The starting design was an antibody Fv modelled against a mostly helical patch of a REP-associated tyrosine transposase from Bacillota.

Target sequence: MPREARKKSKTGIYHIIWRGANRQEIFHDNEDWTKFLEILKKYKKNCELIIYAWCLMSNHVHLLIKEGNENISATMKRIGVSYVGYYNWKYRTTGHLFQDRFKSEGIENRKYFLTVVRYIHQNPVKAGMVNQPAEWRWSSYRGY

Starting design: VH: QVQLQQSGPGLVKPSGTLSLTCAVSGASVLGNAYLSWVRQSPGRGLEWIGGIHKRSGINYSPSLKSRVTMSVDQPKNQFSLHLTSVTAADTAVYYCARTVPPNSYWGQGTLVTVSS VL: DIQLTQSPSSLSVSVGDRVTITCRASQAIGYNLAWYQQKPGKAPKLLLYAADFFGSGVPSRFSGSGSGTDFTLTISSLQPEDFATYYCQHFGRLSFFGGGTKVEIK

Predicted starting complex, target first:
Amino acid sequence: MPREARKKSKTGIYHIIWRGANRQEIFHDNEDWTKFLEILKKYKKNCELIIYAWCLMSNHVHLLIKEGNENISATMKRIGVSYVGYYNWKYRTTGHLFQDRFKSEGIENRKYFLTVVRYIHQNPVKAGMVNQPAEWRWSSYRGY
Amino acid sequence: QVQLQQSGPGLVKPSGTLSLTCAVSGASVLGNAYLSWVRQSPGRGLEWIGGIHKRSGINYSPSLKSRVTMSVDQPKNQFSLHLTSVTAADTAVYYCARTVPPNSYWGQGTLVTVSS
Amino acid sequence: DIQLTQSPSSLSVSVGDRVTITCRASQAIGYNLAWYQQKPGKAPKLLLYAADFFGSGVPSRFSGSGSGTDFTLTISSLQPEDFATYYCQHFGRLSFFGGGTKVEIK
């Protein structure tokens, strides 16, 4: 069956999950997590994104963002290309690091928005990586 | 400060074995780094010989694979190159390198001449 | 095996000139390309990797672009210290260098 076109959000706000291909790890040391955040900051500025919440797990990322001056798929492609370039240089690998398509969900009301914020920040606790959200360095929780 | 110091003979007889060592100071030889050997001759420019990364293993240039061996000596904090059955075509300046983004550290280079 | 073809093989240019060097891969390599600068008697110096990530201490007048098979290194305003030979490199499990581009004073 052909793939469906990505459903557009009326608010331009999306909850994004992007996973390593075949559930592979995409971050192996602190420098890798730091590099992804640097790239995210770059494209936040260049694409005029608003980033409400984020969490970086070992094999996937969660983002709650509002698209900026281009559609979300184009911006996510830029972010992915940049990180994969760094990753492939560092680890001497080729090809794709992420699944071809990220999962996305439009966020259309404030109550659900706040639910997603909590969900994103609780992910490391739910995964058993830490006991409290504040213990996970690689999320936006500490800024709240 | 990371530094790479190369050692090994600069003259090798035809059909002999070229052996070079690269000593790393200021960091662990592996330390999640890519270790490589590259050579340069006037007729061929830069040529990648092989590389080692703990996550991607050891890989060699297809043109040299049958004659080349690279190894890591963690206790001595060194890595080495061995190239067997050398000819005049193997005369080159040999470089070792240790790369962790955004840094790439290189040895001083060793001219190896293959001659009787 | 991947062949990289650099062009031109040499350039004669003046300080202040915009310099463009191209590298073409024999097959698609995504963004797996790096650029090096080498001066006589010295080891190569990493300039850019994965098209446009900077090596340590590299001035902003250097930029890279391209993906797939066609890649470009640009020096926006050539400085006296930029007279050197430039190499592109495909990186992955295996690695291959281009033939080099010598940038000389006019």

Binder residues are labelled VH or VL and numbered sequentially along each chain. Target W89 sat among VH T99 and P101 and VL A34, L46, Y49 and F91. Nearby, VL N32 hydrogen-bonded to target N88, while VH Y34, H53 and R55 covered target H28, Y91 and R92.

All structures and binding effects here are computed estimates that experiments would have to confirm. Each design was compared with the baseline, the best design up to that point.

## Design 1: VL F53H and G92H

Together, VL F53H and G92H left predicted affinity about the same. In CDR-L2, histidine traded phenylalanine's contact with target Y86 for hydrogen bonds to target S82. VL H92 reached target T94, but VL N32 lost its hydrogen bonds. Gains and losses may have cancelled, and neither change was kept.

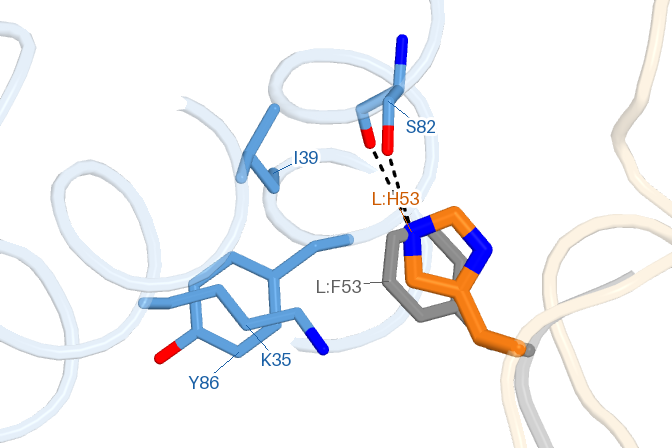
VL F53H is shown with the old side chain in gray, the new one in orange and target K35, I39, S82 and Y86 in blue. These views use one predicted model apiece and draw its polar contacts as dashes; the text counts only contacts that most of the models share.

## Design 2: VL Y31G and R93T

With VL Y31G and R93T, the design was predicted to bind better. In CDR-L3, threonine kept arginine's backbone hydrogen bond to target R92, rested against target T93 and added hydrogen bonds to target T94. A short hydroxyl-bearing side chain seems well suited to this polar loop.

Glycine in CDR-L1 gave up most of tyrosine's contact with target V81, and elsewhere VL D52 gained a salt bridge to target K42. Either change could have helped, and both entered the baseline.

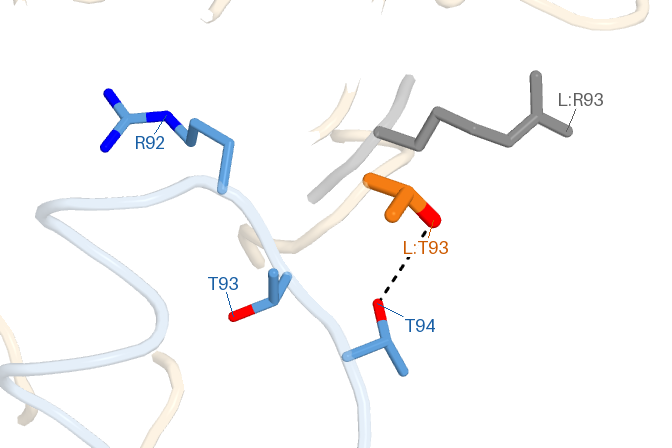
VL R93T is shown beside target R92, T93 and T94.

## Design 3: VH T99I and VL G92N

The predicted effect of VH T99I with VL G92N was strongly negative. VH T99 had lain against target W89, and VL G92 had skimmed target residues 92–94. Larger side chains may have crowded these spots, but the variant could not be placed reliably on the target. The baseline stood.

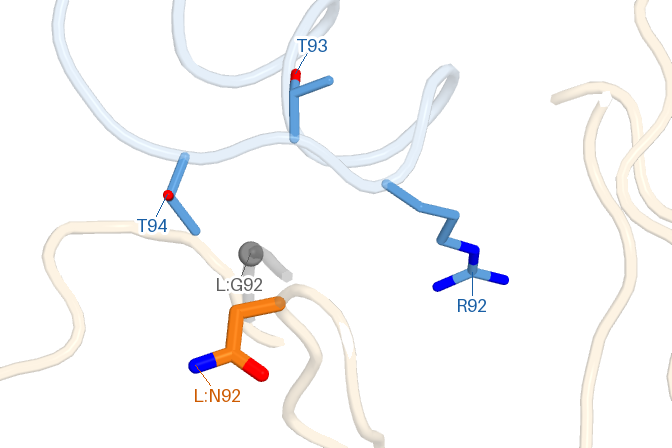
VL G92N appears with target R92, T93 and T94.

## Design 4: VH N32Y and P101Q

VH N32Y and P101Q made little difference to predicted binding. Tyrosine leaned on target Y91, whereas asparagine had only grazed target D29 and K90. In CDR-H3, glutamine preserved proline's contacts with target W89 and K90 and hydrogen-bonded to target E31. The extra contacts brought no evident benefit, and both changes were dropped.

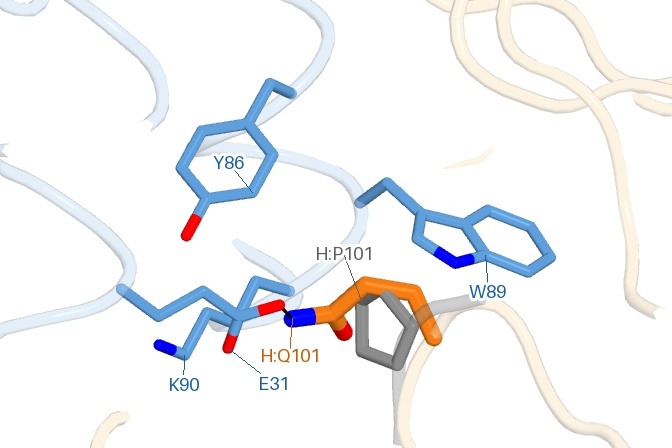
VH P101Q is drawn with target E31, Y86, W89 and K90.

## Design 5: VL G31T and F91L

Predicted affinity decreased sharply with VL G31T and F91L, so neither was kept. VL G31 had made little contact, while the VL F91 ring had pressed against target N88 and W89. Leucine may have been a poor substitute for that flat surface, though no dependable structure emerged and threonine could also have contributed.

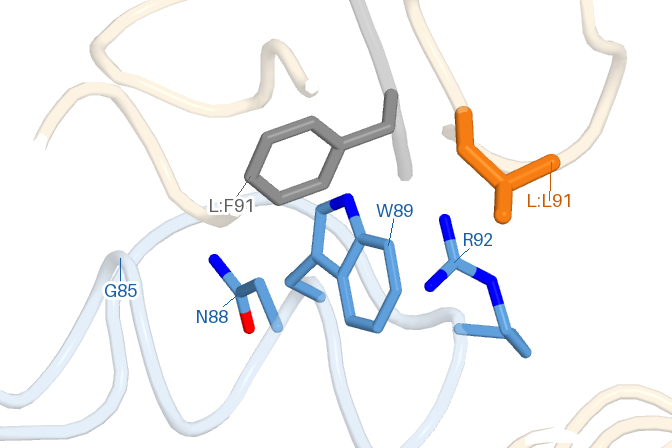
VL F91L is shown near target G85, N88, W89 and R92.

## Design 6: VH R55D and VL N32G

Combining VH R55D and VL N32G gave a far poorer predicted binder, which was set aside. Arginine had hydrogen-bonded to target H28 and lain along target Y91, and asparagine had hydrogen-bonded to target N88. The new arrangement was uncertain, but aspartate lacks arginine's reach and reverses its charge, while glycine has no side chain to bond with.

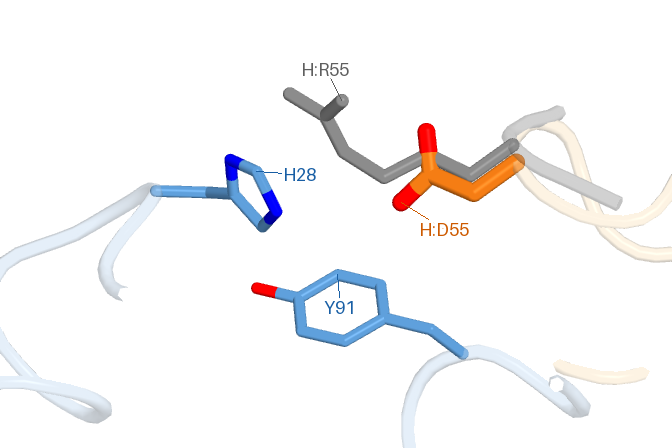
VH R55D is shown by target H28 and Y91, with the variant overlaid on the earlier design's pose.

## Design 7: VH Y34A and VL A34V

VH Y34A and VL A34V were predicted to weaken binding greatly. The positions still touched target R92 and W89, respectively, although VL T93 lost its backbone hydrogen bond to target T94. These contacts explain little of so large a drop. Removing a ring beside the arginine or crowding the tryptophan may have mattered. Neither change survived.

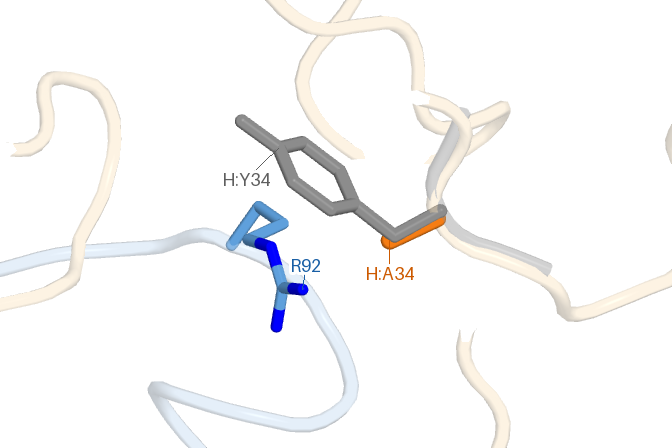
VH Y34A is drawn next to target R92.

## Design 8: VL A50Y and T93Q

The design carrying VL A50Y and T93Q was predicted to bind worse. Tyrosine extended alanine's contact with target G85 to target V84, but the nearby VL D52 salt bridge disappeared. Glutamine held the backbone bond to target R92 without threonine's bonds to target T94. The losses perhaps outweighed the added contacts, and the baseline remained.

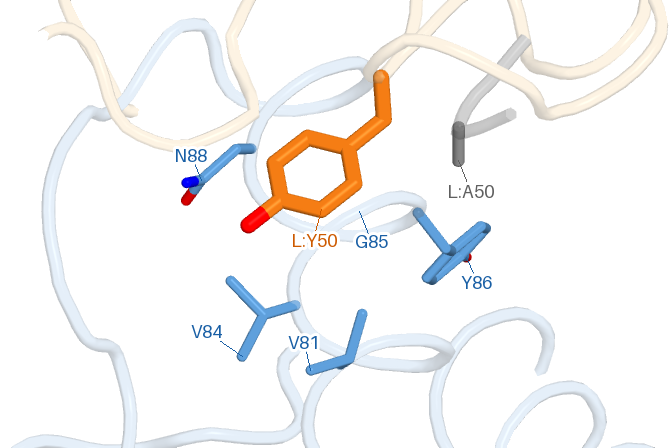
VL A50Y appears among target V81, V84, G85, Y86 and N88.

## Design 9: VH N32H and VL A50Q

VH N32H plus VL A50Q had a large negative predicted effect, and both were discarded. VH N32 had scarcely met the target, whereas VL A50 had sat against target G85. A helical glycine allows a close approach that glutamine might obstruct, but the modelled complex was too uncertain to tell.

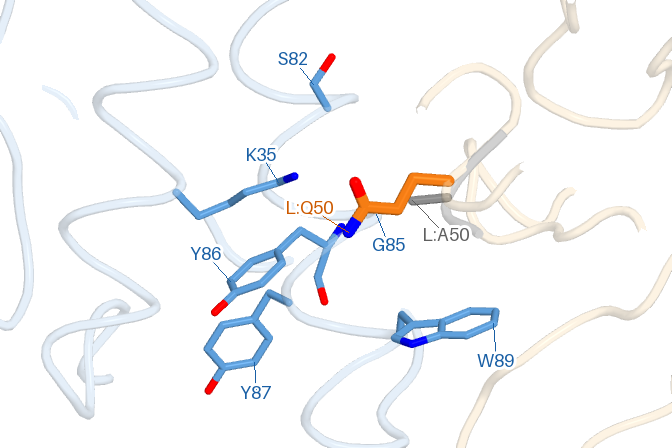
VL A50Q is shown with target residues including G85, Y86 and W89.

## Design 10: VL Y49G and T93M

After VL Y49G and T93M, predicted affinity decreased steeply. The framework tyrosine had flanked target W89, and glycine made no lasting contact in its place. Methionine retained only the backbone bond to target R92. Lost aromatic packing and lost bonds to target T94 are both plausible causes, and the baseline was unchanged.

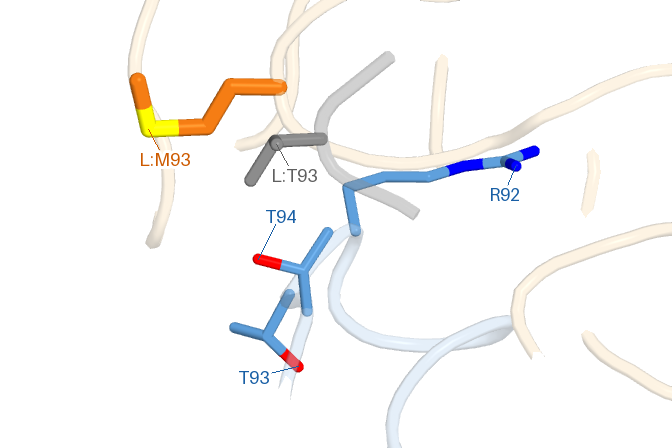
VL T93M is drawn alongside target R92, T93 and T94.

## Design 11: VH P101V and VL F53Y

VH P101V and VL F53Y were predicted to strengthen binding. Valine touched target Y86 and K90, where proline had touched target W89 and K90. The VL 53 ring moved from target K35 and I39 to target S82 and Y86, hydrogen-bonding to the serine.

A better fit along this helix may have offset losing the VL D52 salt bridge and the VL T93 bonds to target T94. Both changes joined the baseline.

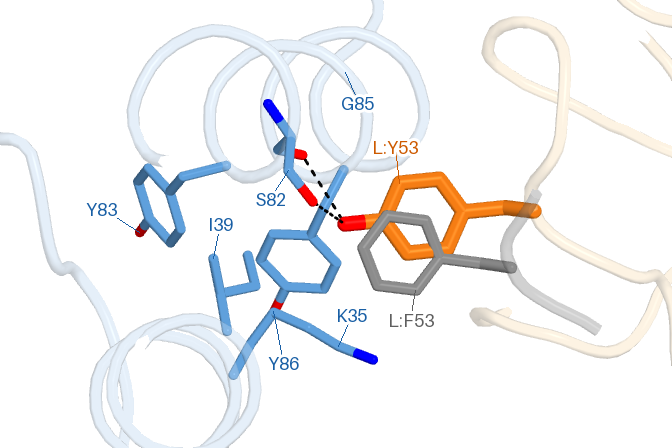
VL F53Y appears with target residues including K35, I39, S82 and Y86.

## Design 12: VL A51V, Y53F and F91Y

Predicted affinity increased with VL A51V, Y53F and F91Y. VL Y91 kept the ring contacts with target N88 and W89 and added a hydrogen bond to the target G85 backbone, something tyrosine's hydroxyl makes possible. The restored VL F53 returned to target K35 and I39, and the VL D52 salt bridge reappeared.

VL position 51 had no consistent target contact before or after, so any effect there was probably indirect. All three changes were carried forward, with their separate contributions unknown.

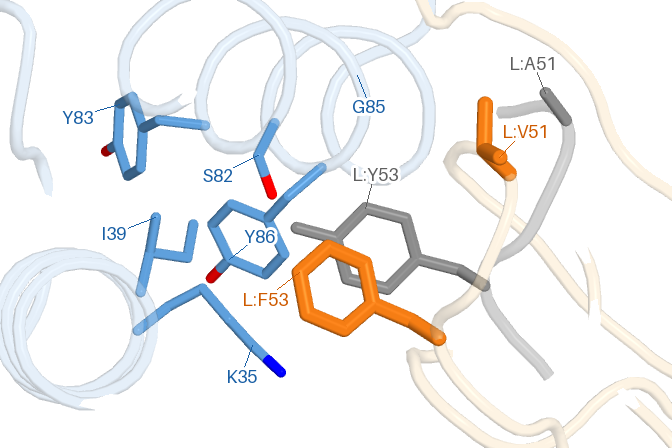
VL Y53F and A51V are shown with target residues including K35, I39, S82 and Y86.

## Design 13: VH Y34S and S56E

With VH Y34S and S56E, the design was a much poorer predicted binder and was not retained. Serine at VH 34 hydrogen-bonded to target R92 but lacked tyrosine's broad face. At VH 56, glutamate exchanged hydrogen bonds to the backbone of target Y91 and R92 for contact with target T93. Either loss could explain the decline.

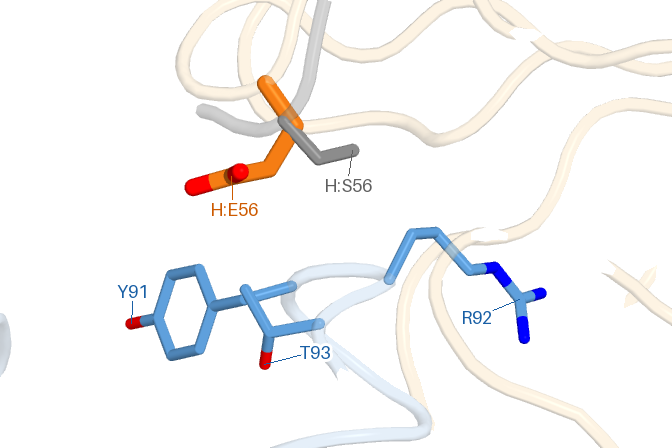
VH S56E is drawn near target Y91, R92 and T93.

## Design 14: VH S56Y and VL Y91I

The pairing of VH S56Y and VL Y91I was predicted to bind far worse, leaving the baseline in place. Both original residues had hydrogen-bonded to the target backbone. Tyrosine may have been too bulky for serine's site, and isoleucine offers neither ring nor hydroxyl, but there was no trustworthy structure to check.

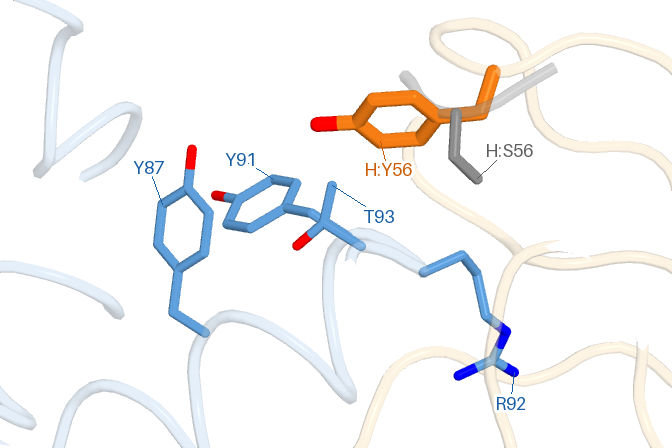
VH S56Y appears beside target Y87, Y91, R92 and T93.

## Design 15: VH Y34F, VH R55Y and VL Y91N

For VH Y34F, VH R55Y and VL Y91N, the predicted effect was strongly negative. They removed, respectively, the hydroxyl of a ring touching target R92, the arginine spanning target H28 and Y91, and the ring against target N88 and W89. The variant's placement was unresolved, so the cause remained open. None was kept.

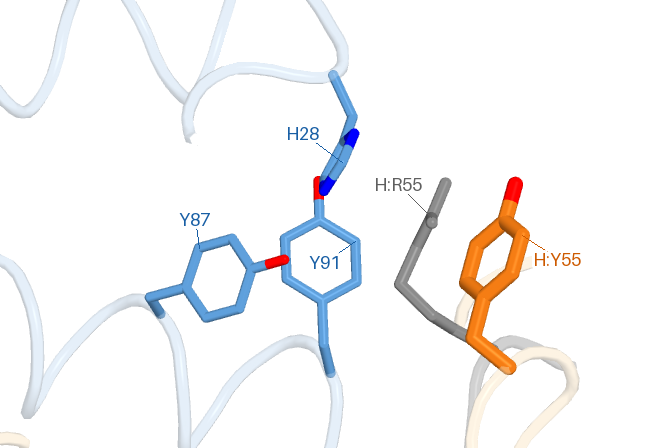
VH R55Y is shown near target H28, Y87 and Y91, with the variant superimposed on the earlier design's pose.

## What the predictions favor

Design 12 was the best overall and a far better predicted binder than the start. It carried VH P101V and VL Y31G, A51V, F91Y and R93T.

Final design: VH: QVQLQQSGPGLVKPSGTLSLTCAVSGASVLGNAYLSWVRQSPGRGLEWIGGIHKRSGINYSPSLKSRVTMSVDQPKNQFSLHLTSVTAADTAVYYCARTVVPNSYWGQGTLVTVSS VL: DIQLTQSPSSLSVSVGDRVTITCRASQAIGGNLAWYQQKPGKAPKLLLYAVDFFGSGVPSRFSGSGSGTDFTLTISSLQPEDFATYYCQHYGTLSFFGGGTKVEIK

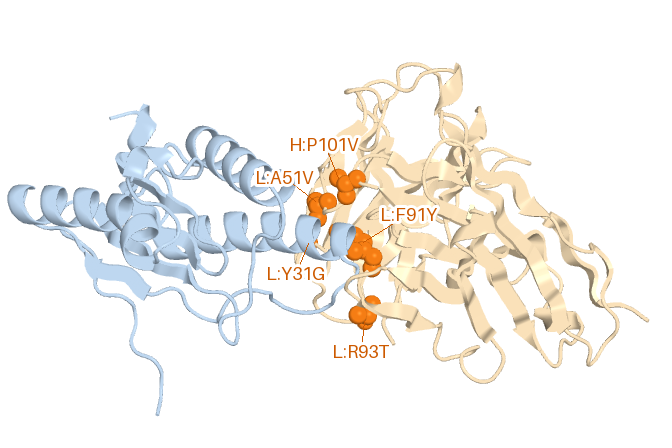
The final complex shows the target in pale blue, the binder in pale orange and side chains that differ from the start as orange spheres.

The predictions favor surrounding target W89 with aromatic rings at VL 49 and 91, supported by VL L46 and the smaller VL A34 and VH T99. Along the same helix, they favor tyrosine at VL 91 and alanine at VL 50 by target G85, asparagine at VL 32 for target N88, and valine at VH 101 against target K90.

Around target residues 91–94, the preferred set combines short hydroxyl-bearing side chains at VH 56 and VL 93 with the larger VH Y34, H53 and R55. On the neighbouring helix, acidic VL D52 meets target K42, and aromatic VL F53 covers target K35 and I39.

Because changes always came in groups, these preferences are inferences. The predictions argue against removing the rings at VH 34, VL 49 and VL 91, adding bulk at close-fitting small residues, or replacing short hydrogen-bonding side chains with long ones.